# Designing a minibinder around a tryptophan in a Tc5 transposase DNA-binding domain

A tryptophan sits on a helix of the target, among methionines and a tyrosine, with charged residues around the edge of the patch. The target is the Tc5 transposase DNA-binding domain-containing protein of Hirsutella rhossiliensis, and the binder is a three-helix miniprotein of 69 residues. All structures here are computed, so every effect on binding is a prediction and not a measurement.

Target sequence: MTEIRDQSIPREERVLLAVKAYQQGQFDSTHKAATAYDIPHSTVSGRLRGARPRRDAQMNNRKLTATEETALVQWVLSMDERGMPPTVVYTRRMANLLLSERGQETVGENWVRKFVGRHDEIKAKYSSI

Starting binder: MSEEERKNAEENMREMAEILLPILREAIKKGRIEKAEKIIEEMASMFMEMGGDAETFFRILKEVIEENQ

Co-folded model of the target and the binder:
Amino acid sequence: MTEIRDQSIPREERVLLAVKAYQQGQFDSTHKAATAYDIPHSTVSGRLRGARPRRDAQMNNRKLTATEETALVQWVLSMDERGMPPTVVYTRRMANLLLSERGQETVGENWVRKFVGRHDEIKAKYSSI
Amino acid sequence: MSEEERKNAEENMREMAEILLPILREAIKKGRIEKAEKIIEEMASMFMEMGGDAETFFRILKEVIEENQ
Repeated sequence: MTEIRDQSIPREERVLLAVKAYQQGQFDSTHKAATAYDIPHSTVSGRLRGARPRRDAQMNNRKLTATEETALVQWVLSMDERGMPPTVVYTRRMANLLLSERGQETVGENWVRKFVGRHDEIKAKYSSI
Repeated sequence: MSEEERKNAEENMREMAEILLPILREAIKKGRIEKAEKIIEEMASMFMEMGGDAETFFRILKEVIEENQ
């Protein structure tokens, strides 16, 4: 077998990264982005030409899983430990990213306050505004 | 921005990426490319608000993806 196992990043992830890196300004041409991620230029160009508008998904039937809550708590503690005080805004944004795959719509500040209230280890980090 | 502050922002971004990587990969696996793009956009936005730049963001994200094959 002469085919080399995926050495770094799966193709679909490389395509996504190349497109986003171009759109976010890392590269000033689609050729550079495609070369950097080892994918055909036509793949990047085709994705950009066919890009779909973002659509809000309305499925607010579930909360974070216990594992996701623990990860969010850990992230908040790490942020504080590094001198980057946690904020309701960043906590909400992180929570919404964790919920995005389950079709959950965005949670608001009230959800964040409840989340903070049920985790004593992070509670004081927010009240020191 | 001090070198210490820069390193702290990079480590925070790395941890964020590690936590969110399963979500990103699931979106890609299911063919939900618009959702995957939104996840990356939001991560990049948060990192750049903390003082990061696009080149550093994609370098760290690439590293996290490679490390979690």

The tryptophan is target Trp75. Target residues are always labelled as such, and all others belong to the binder. Each step mutates the best design so far, the incumbent, and is judged against it.

## The hydrophobic patch and its polar rim

Step 1 combines p.Met16Tyr, p.Ile23Asp and p.Glu42Arg, with a large predicted loss. In helix 1, Met16 rests on target Met94, and Ile23 on target Leu98 and Glu101. In helix 2, Glu42 lies against target Leu97 and forms a salt bridge with target Arg93. The variant has no reliable placement. Asp23 and Arg42 would each face a like charge, a plausible cause, but no single mutation can be blamed.

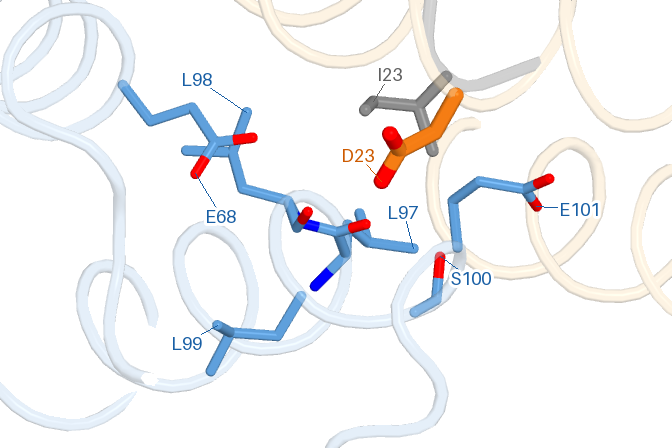
The p.Ile23Asp site near target Leu98 and Glu101, overlaid on the earlier pose, with the old side chain gray, the new one orange and target residues blue. Throughout, dashed lines are the polar contacts of just the one model drawn; the text counts only contacts that most of the models share.

Step 2 makes p.Glu49Lys alone, and the predicted loss is large. Glu49, in helix 2, hydrogen-bonds to target Tyr90 and pairs with target Arg93. With lysine, no convincing complex forms, probably because attraction to the arginine turns into repulsion.

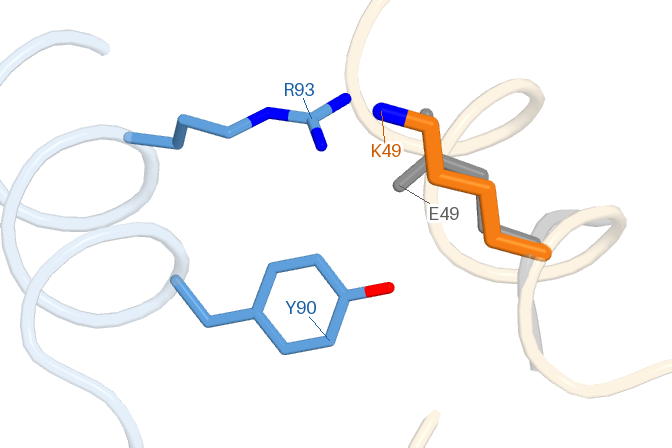
The p.Glu49Lys mutation beside target Tyr90 and Arg93, overlaid on the earlier pose.

In step 3, p.Ala9Met, p.Leu20Phe and p.Glu41Arg together bring a large predicted loss. In helix 1, Ala9 grazes target Met84, while Leu20 nestles among target Met94, Leu97 and Leu98. Glu41, in helix 2, pairs with target Lys20. The variant's position is uncertain. Crowding at position 20 or charge reversal at 41 could each contribute.

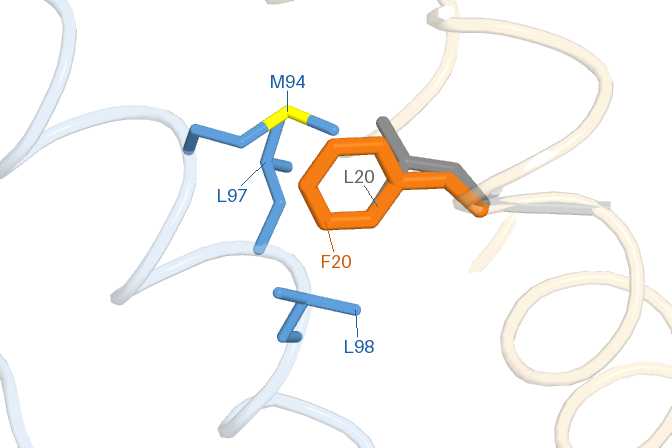
The p.Leu20Phe mutation among target Met94, Leu97 and Leu98, overlaid on the earlier pose.

Step 4 introduces p.Asn12Phe, for a large predicted loss. Asn12, in helix 1, touches target Trp75 and Met84, whereas the phenylalanine variant cannot be placed with confidence. The surroundings are nonpolar, but a rigid ring may be too bulky for the space.

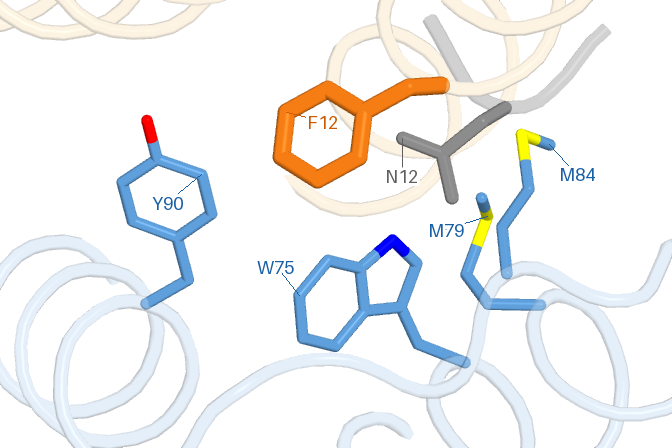
The p.Asn12Phe mutation with target Trp75, Met79, Met84 and Tyr90.

## Helices 2 and 3 and the loop after helix 1

Step 5, p.Glu55Thr, yields a predicted gain and becomes the incumbent. Glu55, in helix 3, leans on target Gln26, which the shorter threonine only brushes. Elsewhere, Met16 picks up target Trp75, and Glu49 settles against target Tyr90. The benefit may be indirect, since the mutated residue itself makes less contact.

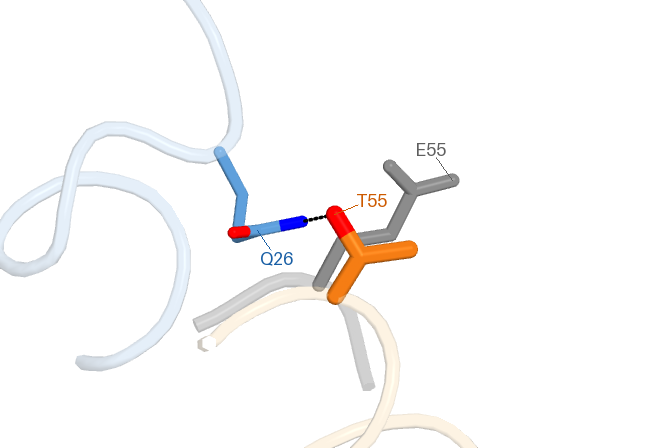
The p.Glu55Thr mutation next to target Gln26.

With p.Met50Leu, step 6 gives a predicted loss. In the incumbent, Met50 of helix 2 touches target Trp75, Met84 and Tyr90. Leucine no longer reaches the tryptophan, and neighbouring Glu49 loses its hydrogen bond and packing with target Tyr90. New contacts elsewhere, including a salt bridge from Glu11 to target Arg82, do not compensate. This position seems to need reach as well as hydrophobicity.

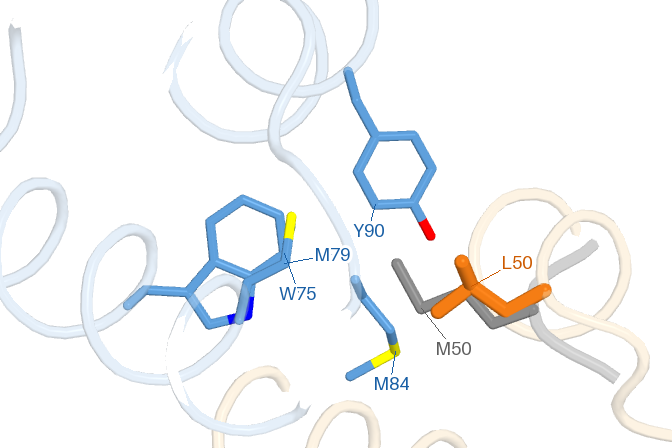
The p.Met50Leu mutation with target Trp75, Met79, Met84 and Tyr90.

Step 7 tries p.Arg32Gln, and a large predicted loss follows. From the loop after helix 1, Arg32 holds target Glu101 through a salt bridge and a hydrogen bond to its backbone. Glutamine, shorter and uncharged, hardly meets that residue, and Ile23 comes away from target Leu98. The arginine probably anchors this end of the interface.

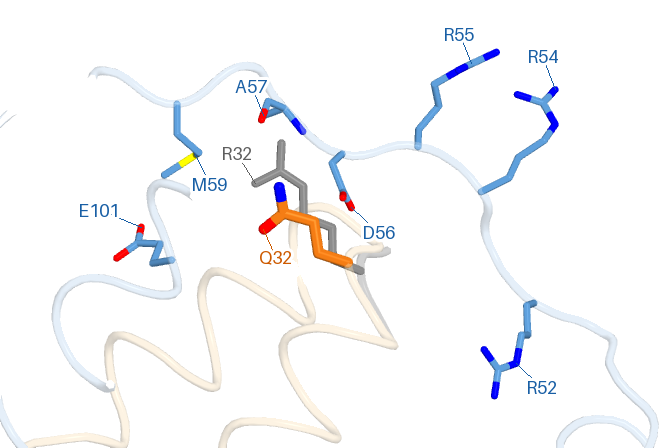
The p.Arg32Gln mutation with target Glu101 and nearby target Arg52, Arg54 and Arg55.

## Along helix 1 and into helix 2

Step 8 joins p.Ala9Arg, p.Arg25Ala and p.Ala36Lys, at a large predicted loss. Beforehand, Ala9 lies just within reach of target Met84, Arg25 of helix 1 pairs with target Glu13, and Ala36 of helix 2 touches target Leu16. Afterwards there is no dependable pose. The mutations remove a salt bridge and put long, charged side chains beside nonpolar ones, but their effects cannot be separated.

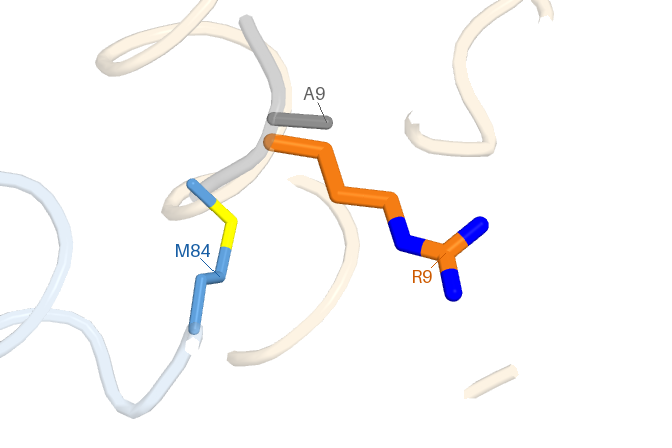
The p.Ala9Arg mutation near target Met84, overlaid on the earlier pose.

For step 9, p.Asn12Arg, p.Glu26Asp and p.Glu41Tyr produce a large predicted loss. They alter Asn12 beside target Trp75 and Met84, Glu26 of helix 1 against target Glu101, and Glu41 at its salt bridge with target Lys20. The binding mode becomes unclear. Arginine may be too large for position 12, as phenylalanine seems to be, though the other mutations could also be responsible.

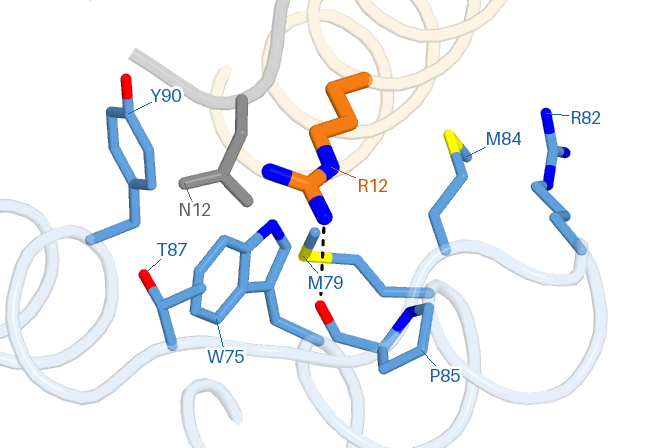
The p.Asn12Arg mutation with target Trp75, Met79, Arg82 and Met84.

Step 10 is p.Ile33Asp, a predicted loss. Ile33, early in helix 2, skims target Arg47, and aspartate forms a salt bridge with it. Ile19 also gains contact with target Leu98, and Met46 with target Met94. These contacts do not explain the outcome, and they show that an added salt bridge need not improve a design.

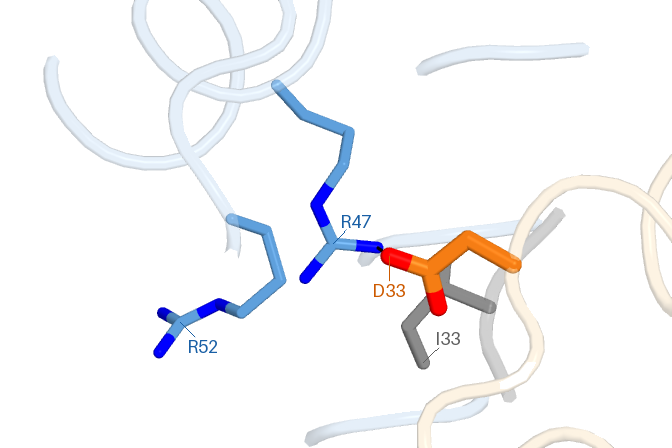
The p.Ile33Asp mutation near target Arg47 and Arg52.

In step 11, p.Ala9Val delivers a predicted gain and joins Thr55 in the incumbent. Like alanine, valine only grazes target Met84, while Glu49 loses its packing against target Tyr90. A little more nonpolar surface may suit the methionine, but the contacts offer no clear explanation.

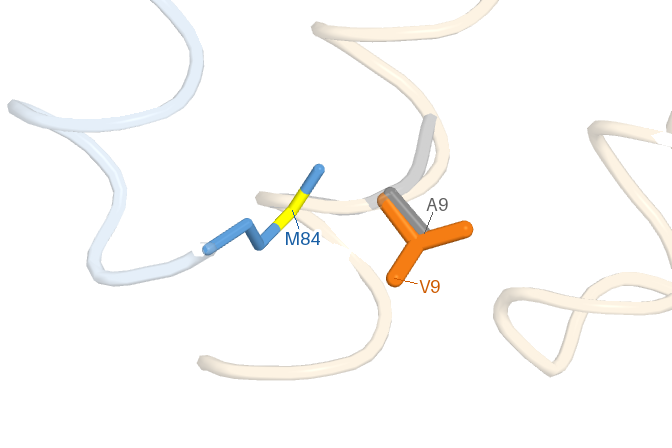
The p.Ala9Val mutation beside target Met84.

Step 12 brings together p.Glu5Gln, p.Asn12Leu and p.Met50Phe for a predicted gain, and all three are carried forward. Position 5, in helix 1, has no lasting target contact before or after. Leu12 keeps the contacts of Asn12 with target Trp75 and Met84, adds target Ser78 and Met79, and makes a backbone hydrogen bond with target Trp75. Met50 touches only target Tyr90 in the preceding model, whereas Phe50 also reaches target Trp75 and Met79. Glu49 regains its packing on target Tyr90. Fuller nonpolar packing around the tryptophan is a likely reason, although no mutation can take the credit alone.

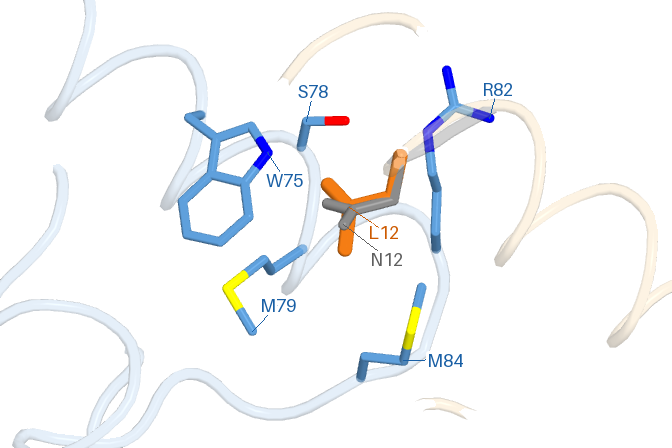
The p.Asn12Leu mutation with target Trp75, Ser78, Met79 and Met84, with the old binder overlaid on the new pose.

Step 13 makes p.Leu24Ala, resulting in a predicted loss. Neither side chain at this helix 1 position steadily touches the target. Yet the binder shifts: Leu12 loses its hydrogen bond with target Trp75, and Glu26 and Ala27 leave target Glu101. Leu24 may support the binder's own fold, and through it the interface.

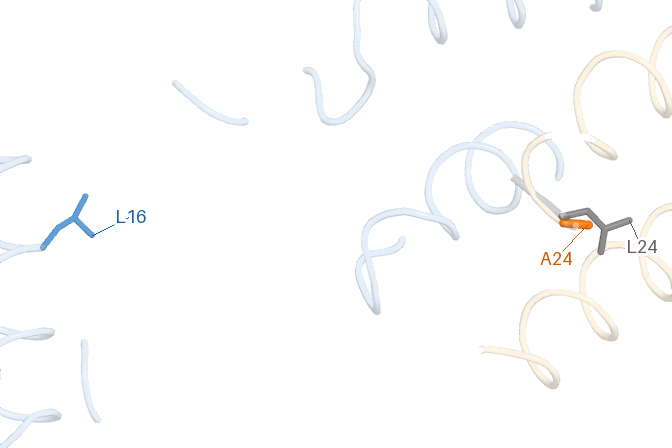
The p.Leu24Ala mutation with target Leu16.

## Around target Glu101 and Tyr90

Step 14 combines p.Glu4Lys, p.Ile23Val and p.Glu26Arg, with essentially no predicted change, so the incumbent stays. Position 4, in helix 1, remains without a steady partner. Val23 keeps target Leu98 but loses target Glu101, while Arg26 adds a salt bridge to its contact with that glutamate. The pose moves, bringing Lys30 against target Glu101 and taking Ala27 away. These changes may offset one another.

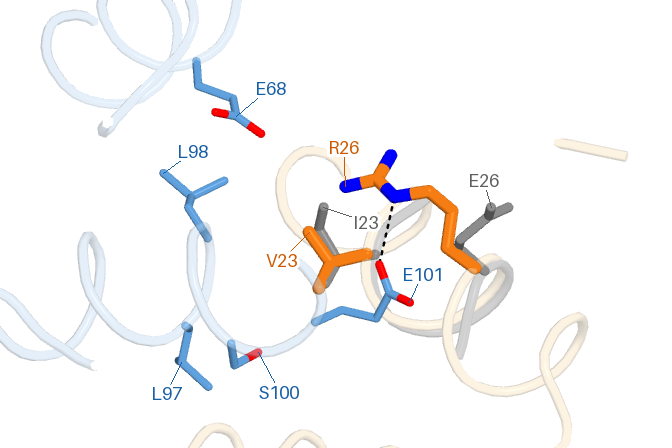
The p.Ile23Val and p.Glu26Arg mutations near target Leu97, Leu98 and Glu101.

At step 15, p.Met46Tyr causes a large predicted loss. Met46, in helix 2, fits among target Trp75, Tyr90 and Arg93, and the tyrosine variant finds no trustworthy pose. A flexible methionine can probably follow a space that a stiff ring with a polar tip cannot.

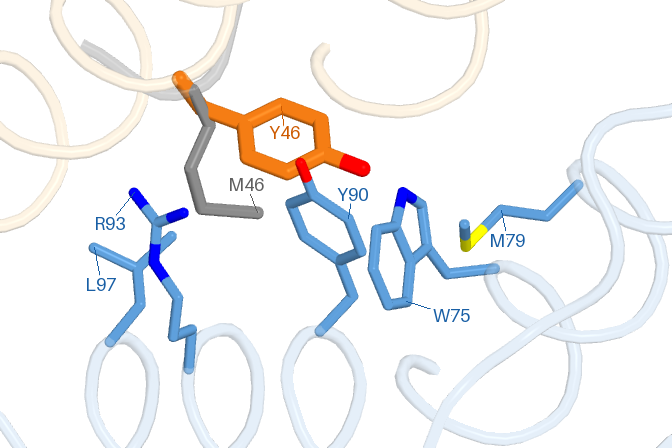
The p.Met46Tyr mutation among target Trp75, Tyr90 and Arg93.

Step 16 tests p.Glu26Arg by itself, and predicted binding is about the same. Arginine lies against target Glu101 as glutamate does, this time without a salt bridge. Charge at position 26 appears to matter little, and the incumbent stands.

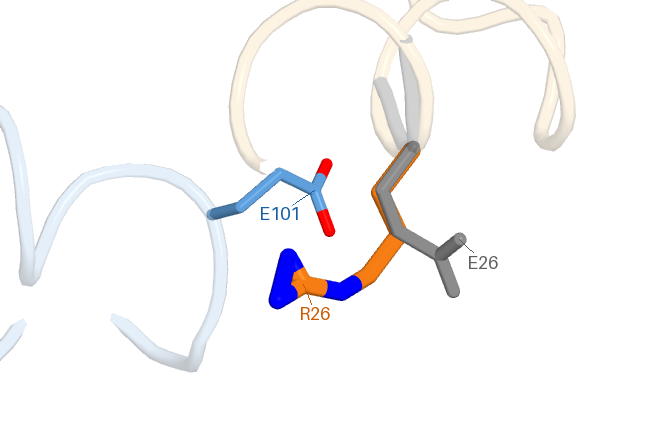
The p.Glu26Arg mutation beside target Glu101.

## What this target wants from a binder

The best design comes from step 12 and carries p.Glu5Gln, p.Ala9Val, p.Asn12Leu, p.Met50Phe and p.Glu55Thr. It shows a large predicted gain over the start, with a confidently modelled interface.

Final binder: MSEEQRKNVEELMREMAEILLPILREAIKKGRIEKAEKIIEEMASMFMEFGGDATTFFRILKEVIEENQ

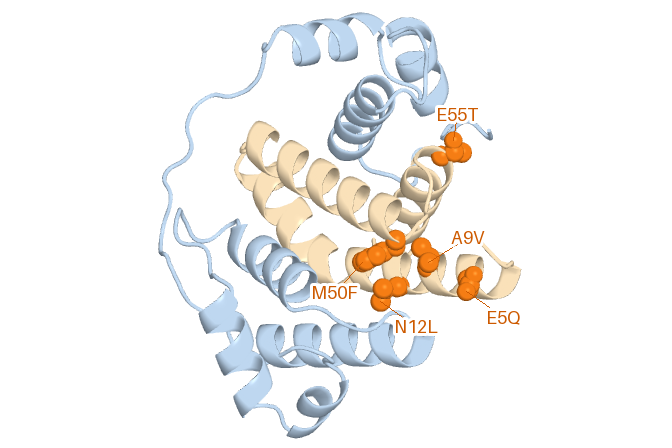
The final complex, with the target pale blue, the binder pale orange and side chains that differ from the start as orange spheres.

The predictions favor a nonpolar face, formed by helices 1 and 2, centred on target Trp75. Flexible Met46 suits this patch, as do mid-sized Leu12 and far-reaching Phe50, which are tested only together. Small, nonpolar Val9 borders target Met84. Met16, Ile19, Leu20, Ile23 and Ile39 extend the face over target Met94, Leu97 and Leu98, though none is tested alone. Early contacts with target Glu13, Leu16, Lys20 and Gln26 are absent from the final model, and threonine is preferred to glutamate at 55.

At the rim, the models favor an acid at 49 for target Tyr90 and Arg93, and arginine at 32 for target Glu101. Glu42 also pairs with target Arg93, and Glu15 with target Arg82, while position 26 accepts either charge.

The predictions argue against bulky rings at 12 and 46, leucine at 50, a positive charge at 49, glutamine at 32 and aspartate at 33. They also favor keeping Leu24, even though it has no steady contact with the target.